Scientist: The target is the F0F1 ATP synthase subunit epsilon from Spiroplasma.

Target sequence: MSGLRLKIITPNGIYLDKEVEYVNTQTVAGDMTIYSRHASIVSTLKIGVVKYATDKGIQYVHVHRGLLRVNQNQVLILSQWLYLVDEKGKKTGEKF

Starting antibody Fv, numbered sequentially along the heavy (H:) and light (L:) chains: VH: EVQLVESGGGLVQPGGSLRLSCAASGFTVSEYFMSWVRQAPGKGLEWVSLILPPGQTNYADSVKGRFIISRDNSKNTLYLQMNSLRAEDTAVYYCARLLSLVKMDVWGQGTTVTVSS VL: DIQLTQSPSFLSASVGDRVTITCRASQGIKTRLAWYQQKPGKAPKLLIYGADSLESGVPSRFSGSGSGTEFKLTISSLQPEDFATYYCQQGNFSFTLTFGQGTRLEIK

Backbone model:
Amino acid sequence: MSGLRLKIITPNGIYLDKEVEYVNTQTVAGDMTIYSRHASIVSTLKIGVVKYATDKGIQYVHVHRGLLRVNQNQVLILSQWLYLVDEKGKKTGEKF
Amino acid sequence: EVQLVESGGGLVQPGGSLRLSCAASGFTVSEYFMSWVRQAPGKGLEWVSLILPPGQTNYADSVKGRFIISRDNSKNTLYLQMNSLRAEDTAVYYCARLLSLVKMDVWGQGTTVTVSS
Amino acid sequence: DIQLTQSPSFLSASVGDRVTITCRASQGIKTRLAWYQQKPGKAPKLLIYGADSLESGVPSRFSGSGSGTEFKLTISSLQPEDFATYYCQQGNFSFTLTFGQGTRLEIK
Repeated sequence: MSGLRLKIITPNGIYLDKEVEYVNTQTVAGDMTIYSRHASIVSTLKIGVVKYATDKGIQYVHVHRGLLRVNQNQVLILSQWLYLVDEKGKKTGEKF
Repeated sequence: EVQLVESGGGLVQPGGSLRLSCAASGFTVSEYFMSWVRQAPGKGLEWVSLILPPGQTNYADSVKGRFIISRDNSKNTLYLQMNSLRAEDTAVYYCARLLSLVKMDVWGQGTTVTVSS
Repeated sequence: DIQLTQSPSFLSASVGDRVTITCRASQGIKTRLAWYQQKPGKAPKLLIYGADSLESGVPSRFSGSGSGTEFKLTISSLQPEDFATYYCQQGNFSFTLTFGQGTRLEIK
């Protein structure tokens, strides 16, 4: 059984295309956690942190002005730009 | 300091009930997968139950219908309600935090449950 | 359900030896495997996650490898403190976790 597929795209290209255990996002409609068999939704993302987990652990990505689409275990995030942060929100990676 | 402390173990008769507690400090329980894992005397590790950050749960077949994992976010505490206990439920019960389904990075020291007449 | 079978179940070795413990899954699990060490009377300790990644604070003599159905934990030069029981563990996308039966490593 396939897990949840997360794709994060900016104008610079595909930042991430990976199988994940869950995705946590902040949307204008509220904070939500997406795991397999989540209902379909399209929403505007708030500027903030997207959290997801792979078999290597939890990753935190700061995203800026974007959209979220969830459909049939596919999670698409479109963001103007992003950078990695740690669990406390401190920048740990270059802008993408 | 990230820490987990289990409590509530003891001696109970078959058919009885017991509630285990796992107090967490240094992190927020509702932000992580949390799990109970048990170990019968002289035996290996056996997964018991999992709770996801949004609150969805899953159980090993051996305890499904008898055990209930839950949490109280105001007390930052995980629970395992064990009902209809059997001799084979005798074990040390650990709680664990998971950074991924294959990364149980923090464990408590365990609490002992003995099911005996 | 995914079953994990460790081999050997018991291993006797000397300080300085290279030791390899194998974990086989009943079906493919990609890299979704962890390794734990447990000493008597203590909680398990995470060693390796995601098949091959070393947990912070774990000595570099420990390494993990494998994918699919066969995984190995290797201790390159056994130390006195490494005598313990070792467990592999998988977690799948149906949110079911499984442990191997364990491998007990003792002093020869």

All structures and binding effects here are computed estimates, untested by experiment.

Evaluate H:p.Leu52Ile/H:p.Leu99Phe/L:p.Arg32Ile: better binder, worse binder, or equivalent?

Colleague: A far worse binder, by prediction. In the starting design, H:Leu52 rests against target Tyr35, H:Leu99 against target Ile58, and L:Arg32 forms a salt bridge with target Glu21. The variant has no reliable placement on the target. Isoleucine cannot replace that charge pair, which may matter, but the three swaps share the blame.

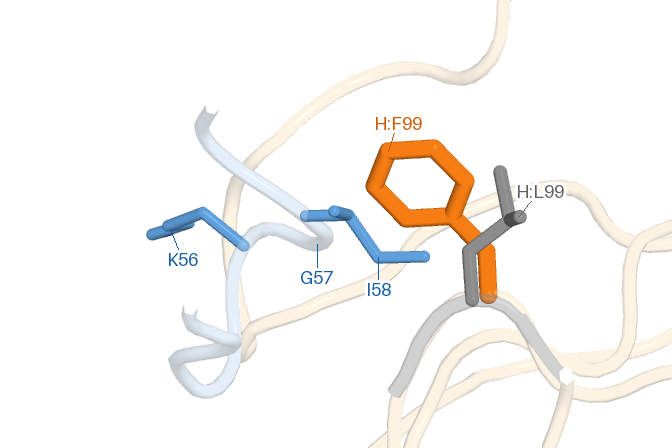
H:p.Leu99Phe, laid onto the earlier design's pose near target Lys56, Gly57 and Ile58, with the old side chain gray, the new one orange and target residues blue. The close-ups each come from a single predicted structure, whose polar contacts are dashed; a bond that most other predictions lack is treated as absent in the text.

Scientist: I'd welcome your opinion on whether L:p.Phe95Tyr pushes affinity up or down.

Colleague: Up, in the prediction, so it becomes the running best. This CDR-L3 ring still lies against target Tyr35, and now also touches target Ser36 and hydrogen-bonds to its side chain and to the backbones of target Glu21 and Ser36. The added hydroxyl seems to find polar partners at little cost, although H:Leu99 loosens from target Ile58.

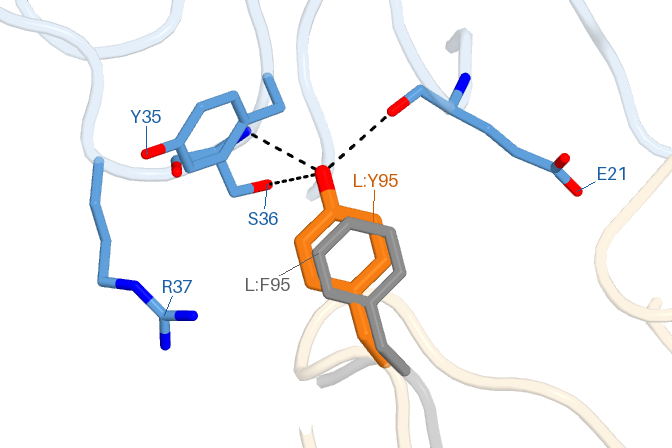
L:p.Phe95Tyr with target Glu21, Tyr35, Ser36 and Arg37.

Scientist: Where does H:p.Phe33Tyr/H:p.Pro54Leu/L:p.Arg32His land relative to the running best?

Colleague: Below it, as modelled. H:Tyr33 adds a hydrogen bond to target Glu21, and H:Leu54 trades packing on target Tyr35 for a backbone hydrogen bond. But L:His32 gives up the salt bridge with target Glu21, bonding to target Glu19 instead, while H:Gln56 and H:Ser100 lose their earlier hydrogen bonds. The new bonds apparently fail to make up for the old.

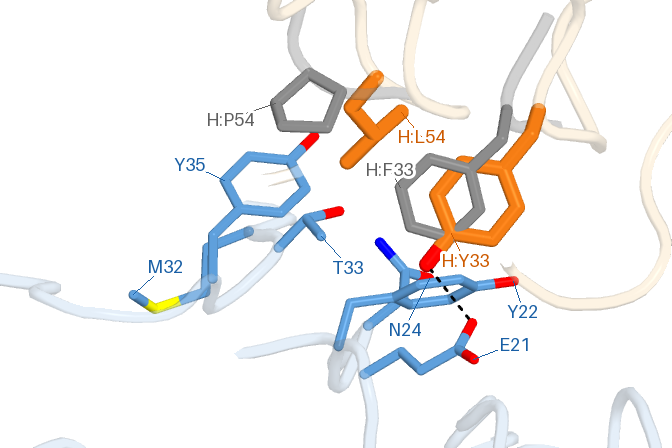
H:p.Phe33Tyr/H:p.Pro54Leu near target Glu21, Tyr22, Thr33 and Tyr35.

Scientist: What is the expected binding outcome of H:p.Ser100Asn?

Colleague: Probably greatly diminished binding. H:Ser100, in CDR-H3, sits against target Asp55 and hydrogen-bonds to target Glu21 and the backbone of target Thr54. With asparagine, no dependable complex emerges. It is also polar, but its longer amide may not fit where the small hydroxyl does.

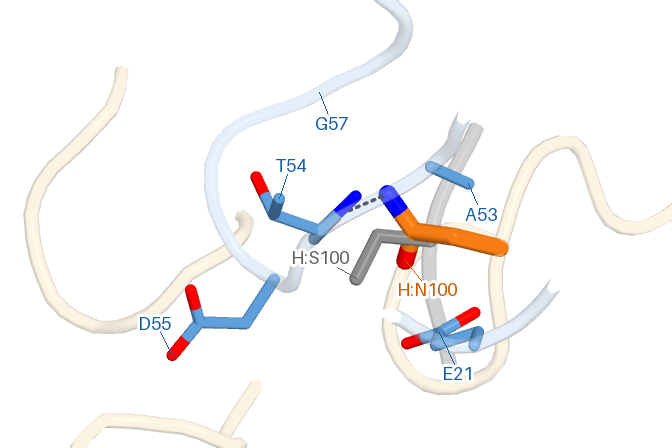
H:p.Ser100Asn among target Glu21, Thr54 and Asp55.

Scientist: If H:p.Ser100Phe were the only difference from the running best, would binding remain the same?

Colleague: No, it is predicted to fall steeply, again without a trustworthy pose. Phenylalanine removes the hydroxyl and brings a bulky ring between acidic target residues. With a polar and a nonpolar replacement both faring badly, I infer that space here is tight.

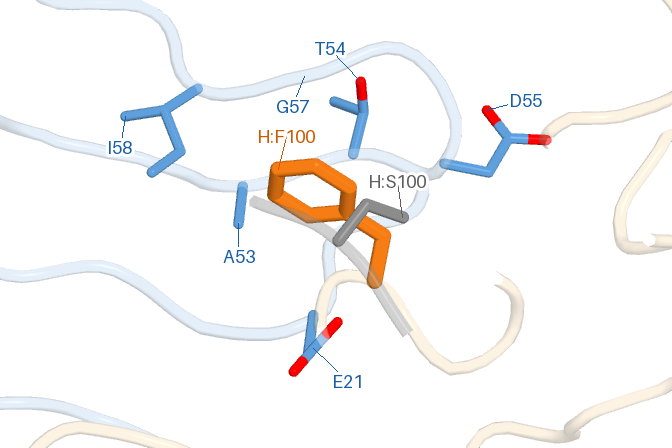
H:p.Ser100Phe near target Glu21, Thr54, Asp55 and Ile58.

Scientist: Evaluate H:p.Tyr32Phe/L:p.Gly50Lys/L:p.Ser53Asp: better, worse, or equivalent?

Colleague: Far worse, computationally. H:Tyr32 normally leans on target Ile58, while CDR-L2 holds target Lys56 through hydrogen bonds from the L:Gly50 backbone and L:Ser53. The variant's docking is too uncertain to read. Replacing glycine with a long, positive side chain beside a target lysine could cause crowding and repulsion, though that swap is not isolated.

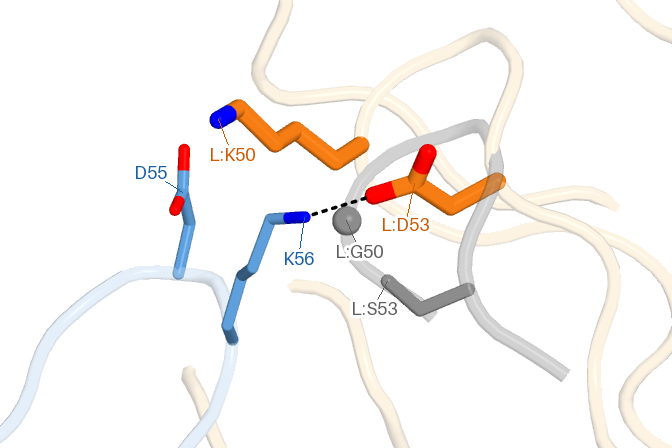
L:p.Gly50Lys/L:p.Ser53Asp beside target Asp55 and Lys56.

Scientist: Does H:p.Leu52Ser push affinity up or down?

Colleague: Down, the prediction says. H:Leu52, in CDR-H2, covers target Tyr35, whereas serine keeps no stable contact with the target. H:Ser100 also loses its bond to target Glu21, and L:Tyr95 loses some contact with target Ser36. The target's aromatic ring seems to need a sizeable nonpolar neighbour.

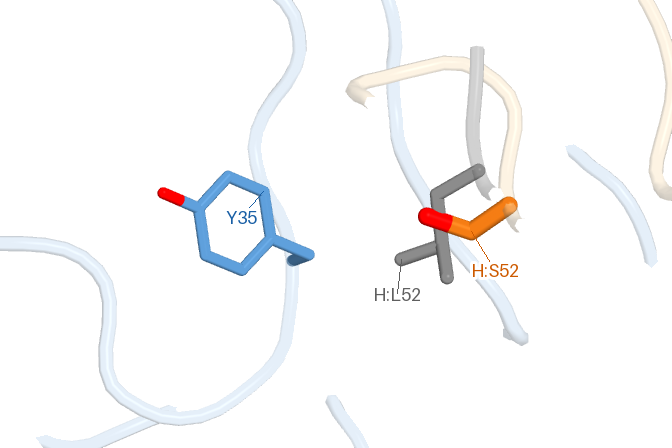
H:p.Leu52Ser beside target Tyr35.

Scientist: Where does the H:p.Leu101His variant land?

Colleague: Far below the running best in predicted binding. H:Leu101 nestles against target Glu21 and makes a backbone hydrogen bond with it. Histidine could in principle keep that bond, yet no convincing pose remains. That suggests leucine's shape or nonpolar surface helps seat CDR-H3.

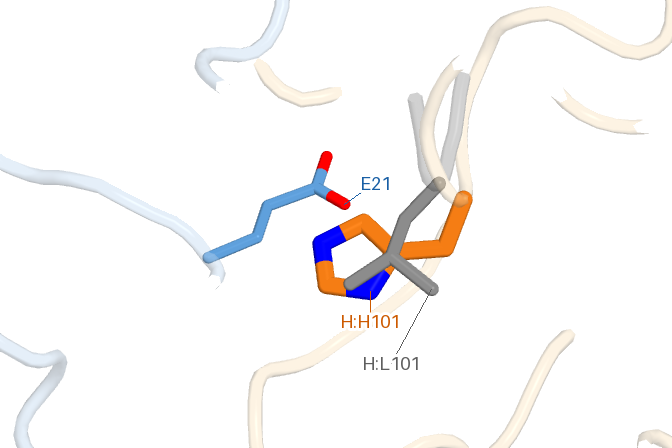
H:p.Leu101His beside target Glu21.

Scientist: What should we expect from L:p.Thr31Glu?

Colleague: Probably unchanged binding, so the running best stays. L:Thr31, in CDR-L1, hydrogen-bonds to target Asp55, and glutamate replaces that bond with a nearby like charge. Meanwhile, H:Ser100 switches its bonding to the backbone of target Asp55, and H:Pro53 meets target Tyr22. Those shifts might compensate, but the contacts don't clearly explain the tolerance.

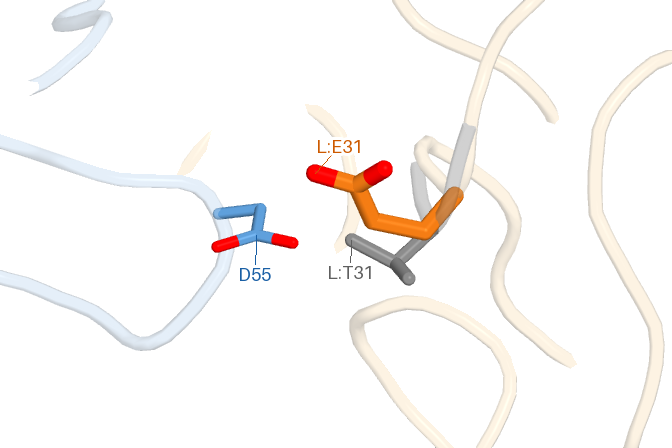
L:p.Thr31Glu beside target Asp55.

Scientist: With H:p.Leu101Lys/L:p.Arg32Asn/L:p.Ser94Asn, would binding remain the same?

Colleague: No, a large decrease is predicted, and the pose is unresolved. L:Ser94 only grazes target Met1, but H:Leu101 and L:Arg32 both engage target Glu21. Disturbing both is a plausible cause, and offering lysine to that acidic residue does not rescue the combination.

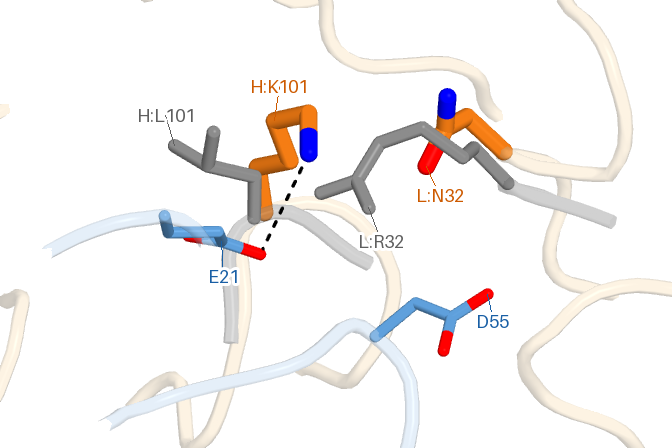
H:p.Leu101Lys/L:p.Arg32Asn near target Glu21 and Asp55.

Scientist: Evaluate H:p.Tyr32Phe/L:p.Tyr49His/L:p.Ser53Ala: better, worse, or equivalent?

Colleague: A much worse binder, as modelled. H:Phe32 keeps the contact with target Ile58, and L:His49, a framework position, still lies against target Lys56. However, L:Ala53 cannot hydrogen-bond to that lysine, H:Ser100 loses its hydrogen bonds, and L:Phe93 leaves target Ser2. Lost polar contacts may contribute, though no single swap can be blamed.

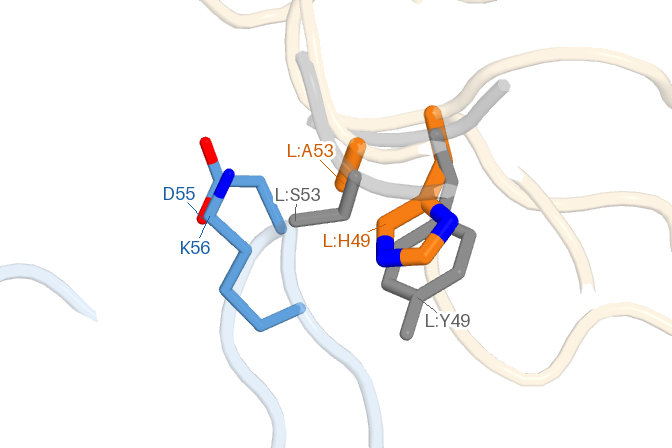
L:p.Tyr49His/L:p.Ser53Ala near target Asp55 and Lys56.

Scientist: I'd welcome your opinion on H:p.Val29Ile/H:p.Pro53Leu/H:p.Lys103Arg: up or down?

Colleague: Predicted affinity goes up, and all three swaps enter the running best. H:Ile29, like the valine, makes no lasting target contact, and H:Arg103 keeps the lysine's hydrogen bond to the backbone of target Lys56. Where H:Pro53 had no steady partner, H:Leu53 packs against target Tyr22 and makes a backbone hydrogen bond with target Tyr35.

Around it, H:Phe33 gains target Tyr35, while H:Pro54 loosens from target Thr33 and H:Gln56 loses its bond to target Tyr35. H:Ser100 exchanges its bond to target Glu21 for one to the backbone of target Asp55, a residue L:Arg32 now touches too. Leucine offers a nonpolar side chain and a backbone NH that proline lacks, making it an appealing explanation, but the gain belongs to the trio.

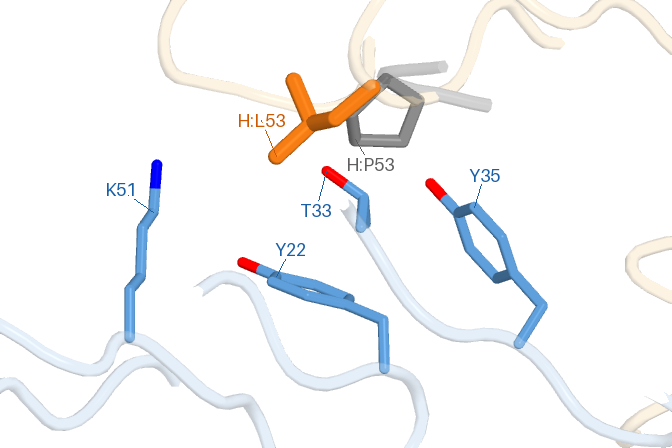
H:p.Pro53Leu near target Tyr22, Thr33, Tyr35 and Lys51.

Scientist: Where does H:p.Pro54Ala/H:p.Ser100Gly/L:p.Phe93Met land relative to the running best?

Colleague: Below it, by prediction. H:Ala54 gains a backbone hydrogen bond with target Tyr35, but H:Gly100 loses serine's hold on target Asp55. L:Phe93 spreads across target Ser2, Gly3, Glu19, Val20 and Glu21, whereas methionine keeps only the last and adds a backbone bond with target Ser36. H:Val102, H:Arg103 and L:Thr31 also lose contacts at target Asp55 and Lys56. Losing both the broad ring and the hydroxyl plausibly outweighs the gains.

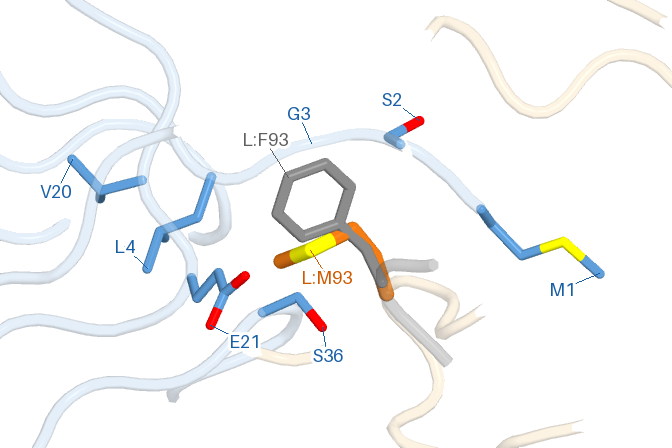
L:p.Phe93Met near target Ser2, Gly3, Val20, Glu21 and Ser36.

Scientist: What is the expected binding outcome of H:p.Tyr32Asp?

Colleague: Probably diminished binding. The CDR-H1 tyrosine lies against target Ile58, which aspartate hardly reaches. The light chain picks up contacts with target Glu19 and Ser36, though L:Arg32 leaves target Asp55. A short, charged group seems a poor partner for the nonpolar isoleucine.

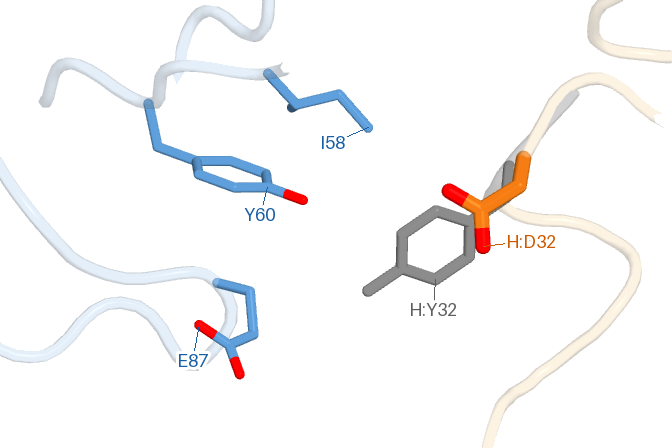
H:p.Tyr32Asp near target Ile58, Tyr60 and Glu87.

Scientist: Would binding remain the same with H:p.Leu53His/L:p.Thr31Arg/L:p.Asp52His?

Colleague: No, it is expected to decrease. H:His53 preserves leucine's contacts with target Tyr22 and Tyr35. But L:Arg31 loses threonine's bond to target Asp55 despite its complementary charge, and L:His52 loses the salt bridge with target Lys56. The L:Gly50 bond to that lysine goes too. Since changing L:Thr31 was tolerated earlier, I suspect the weaker hold on the lysine, without proof.

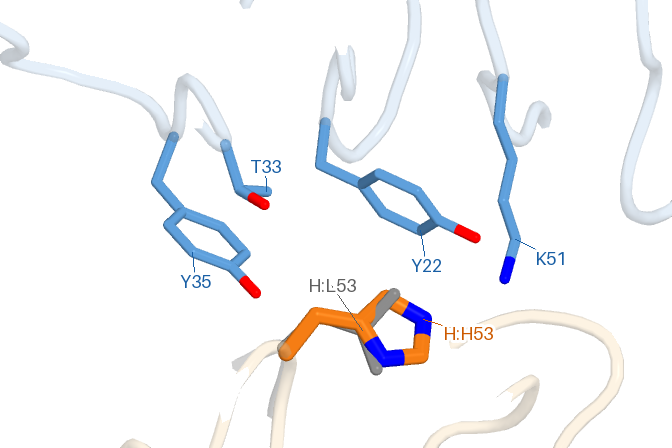
H:p.Leu53His near target Tyr22, Thr33, Tyr35 and Lys51.

Scientist: Evaluate H:p.Leu99Val/H:p.Val102His/L:p.Ser53Asp: better, worse, or equivalent?

Colleague: Far worse, in the prediction. H:Val99 packs against target Gly57, which leucine only brushes, and H:His102 keeps valine's contact with target Asp55. L:Asp53 turns a hydrogen bond with target Lys56 into a salt bridge, and other salt bridges appear at target Lys51 and Glu19. Yet H:Ser100 and L:Thr31 both let go of target Asp55. That may outweigh the new charge pairs, although the contacts don't explain so large a drop.

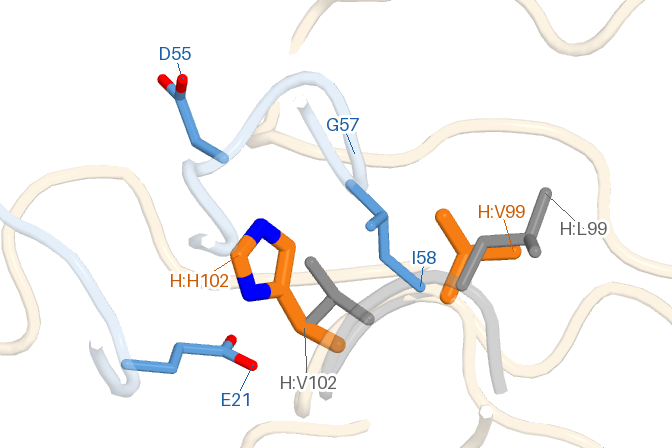
H:p.Leu99Val/H:p.Val102His near target Glu21, Asp55, Gly57 and Ile58.

Scientist: Which design is best overall?

Colleague: The one carrying H:p.Val29Ile/H:p.Pro53Leu/H:p.Lys103Arg/L:p.Phe95Tyr. It is predicted to bind far better than the start, and its interface is modelled with confidence.

Its sequence: VH: EVQLVESGGGLVQPGGSLRLSCAASGFTISEYFMSWVRQAPGKGLEWVSLILLPGQTNYADSVKGRFIISRDNSKNTLYLQMNSLRAEDTAVYYCARLLSLVRMDVWGQGTTVTVSS VL: DIQLTQSPSFLSASVGDRVTITCRASQGIKTRLAWYQQKPGKAPKLLIYGADSLESGVPSRFSGSGSGTEFKLTISSLQPEDFATYYCQQGNFSYTLTFGQGTRLEIK

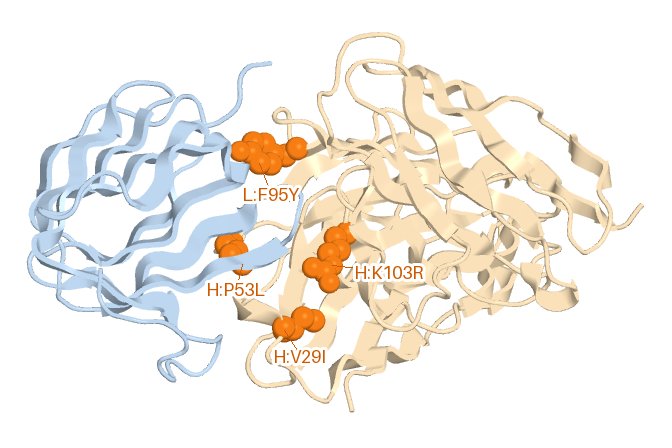
The whole final complex, with the target pale blue, the binder pale orange and side chains that differ from the start as orange spheres.

Scientist: What does this target want from a binder?

Colleague: The predictions favor nonpolar and aromatic side chains around target Tyr22 and Tyr35, supplied by H:Phe33, H:Leu52 and H:Leu53. L:Tyr95 belongs there too, with a hydroxyl that reaches the backbone of target Glu21, and it is the one improvement traced to a single swap. Broad rings suit H:Tyr32 against target Ile58 and, less certainly, L:Phe93 across the target's N-terminal patch.

At target Glu21 and Asp55, the predictions favor small, polar H:Ser100 beside nonpolar H:Leu101, with positive L:Arg32 supplying a salt bridge. Target Lys56 is held by L:Tyr49, L:Gly50, acidic L:Asp52, L:Ser53 and H:Arg103, although the evidence for these positions and for L:Arg32 comes from combined swaps.

They argue against enlarging H:Ser100, putting histidine at H:Leu101, or replacing H:Leu52 or H:Tyr32 with short polar residues. An added hydrogen bond or salt bridge is no guarantee of better predicted binding when existing contacts are lost along the way.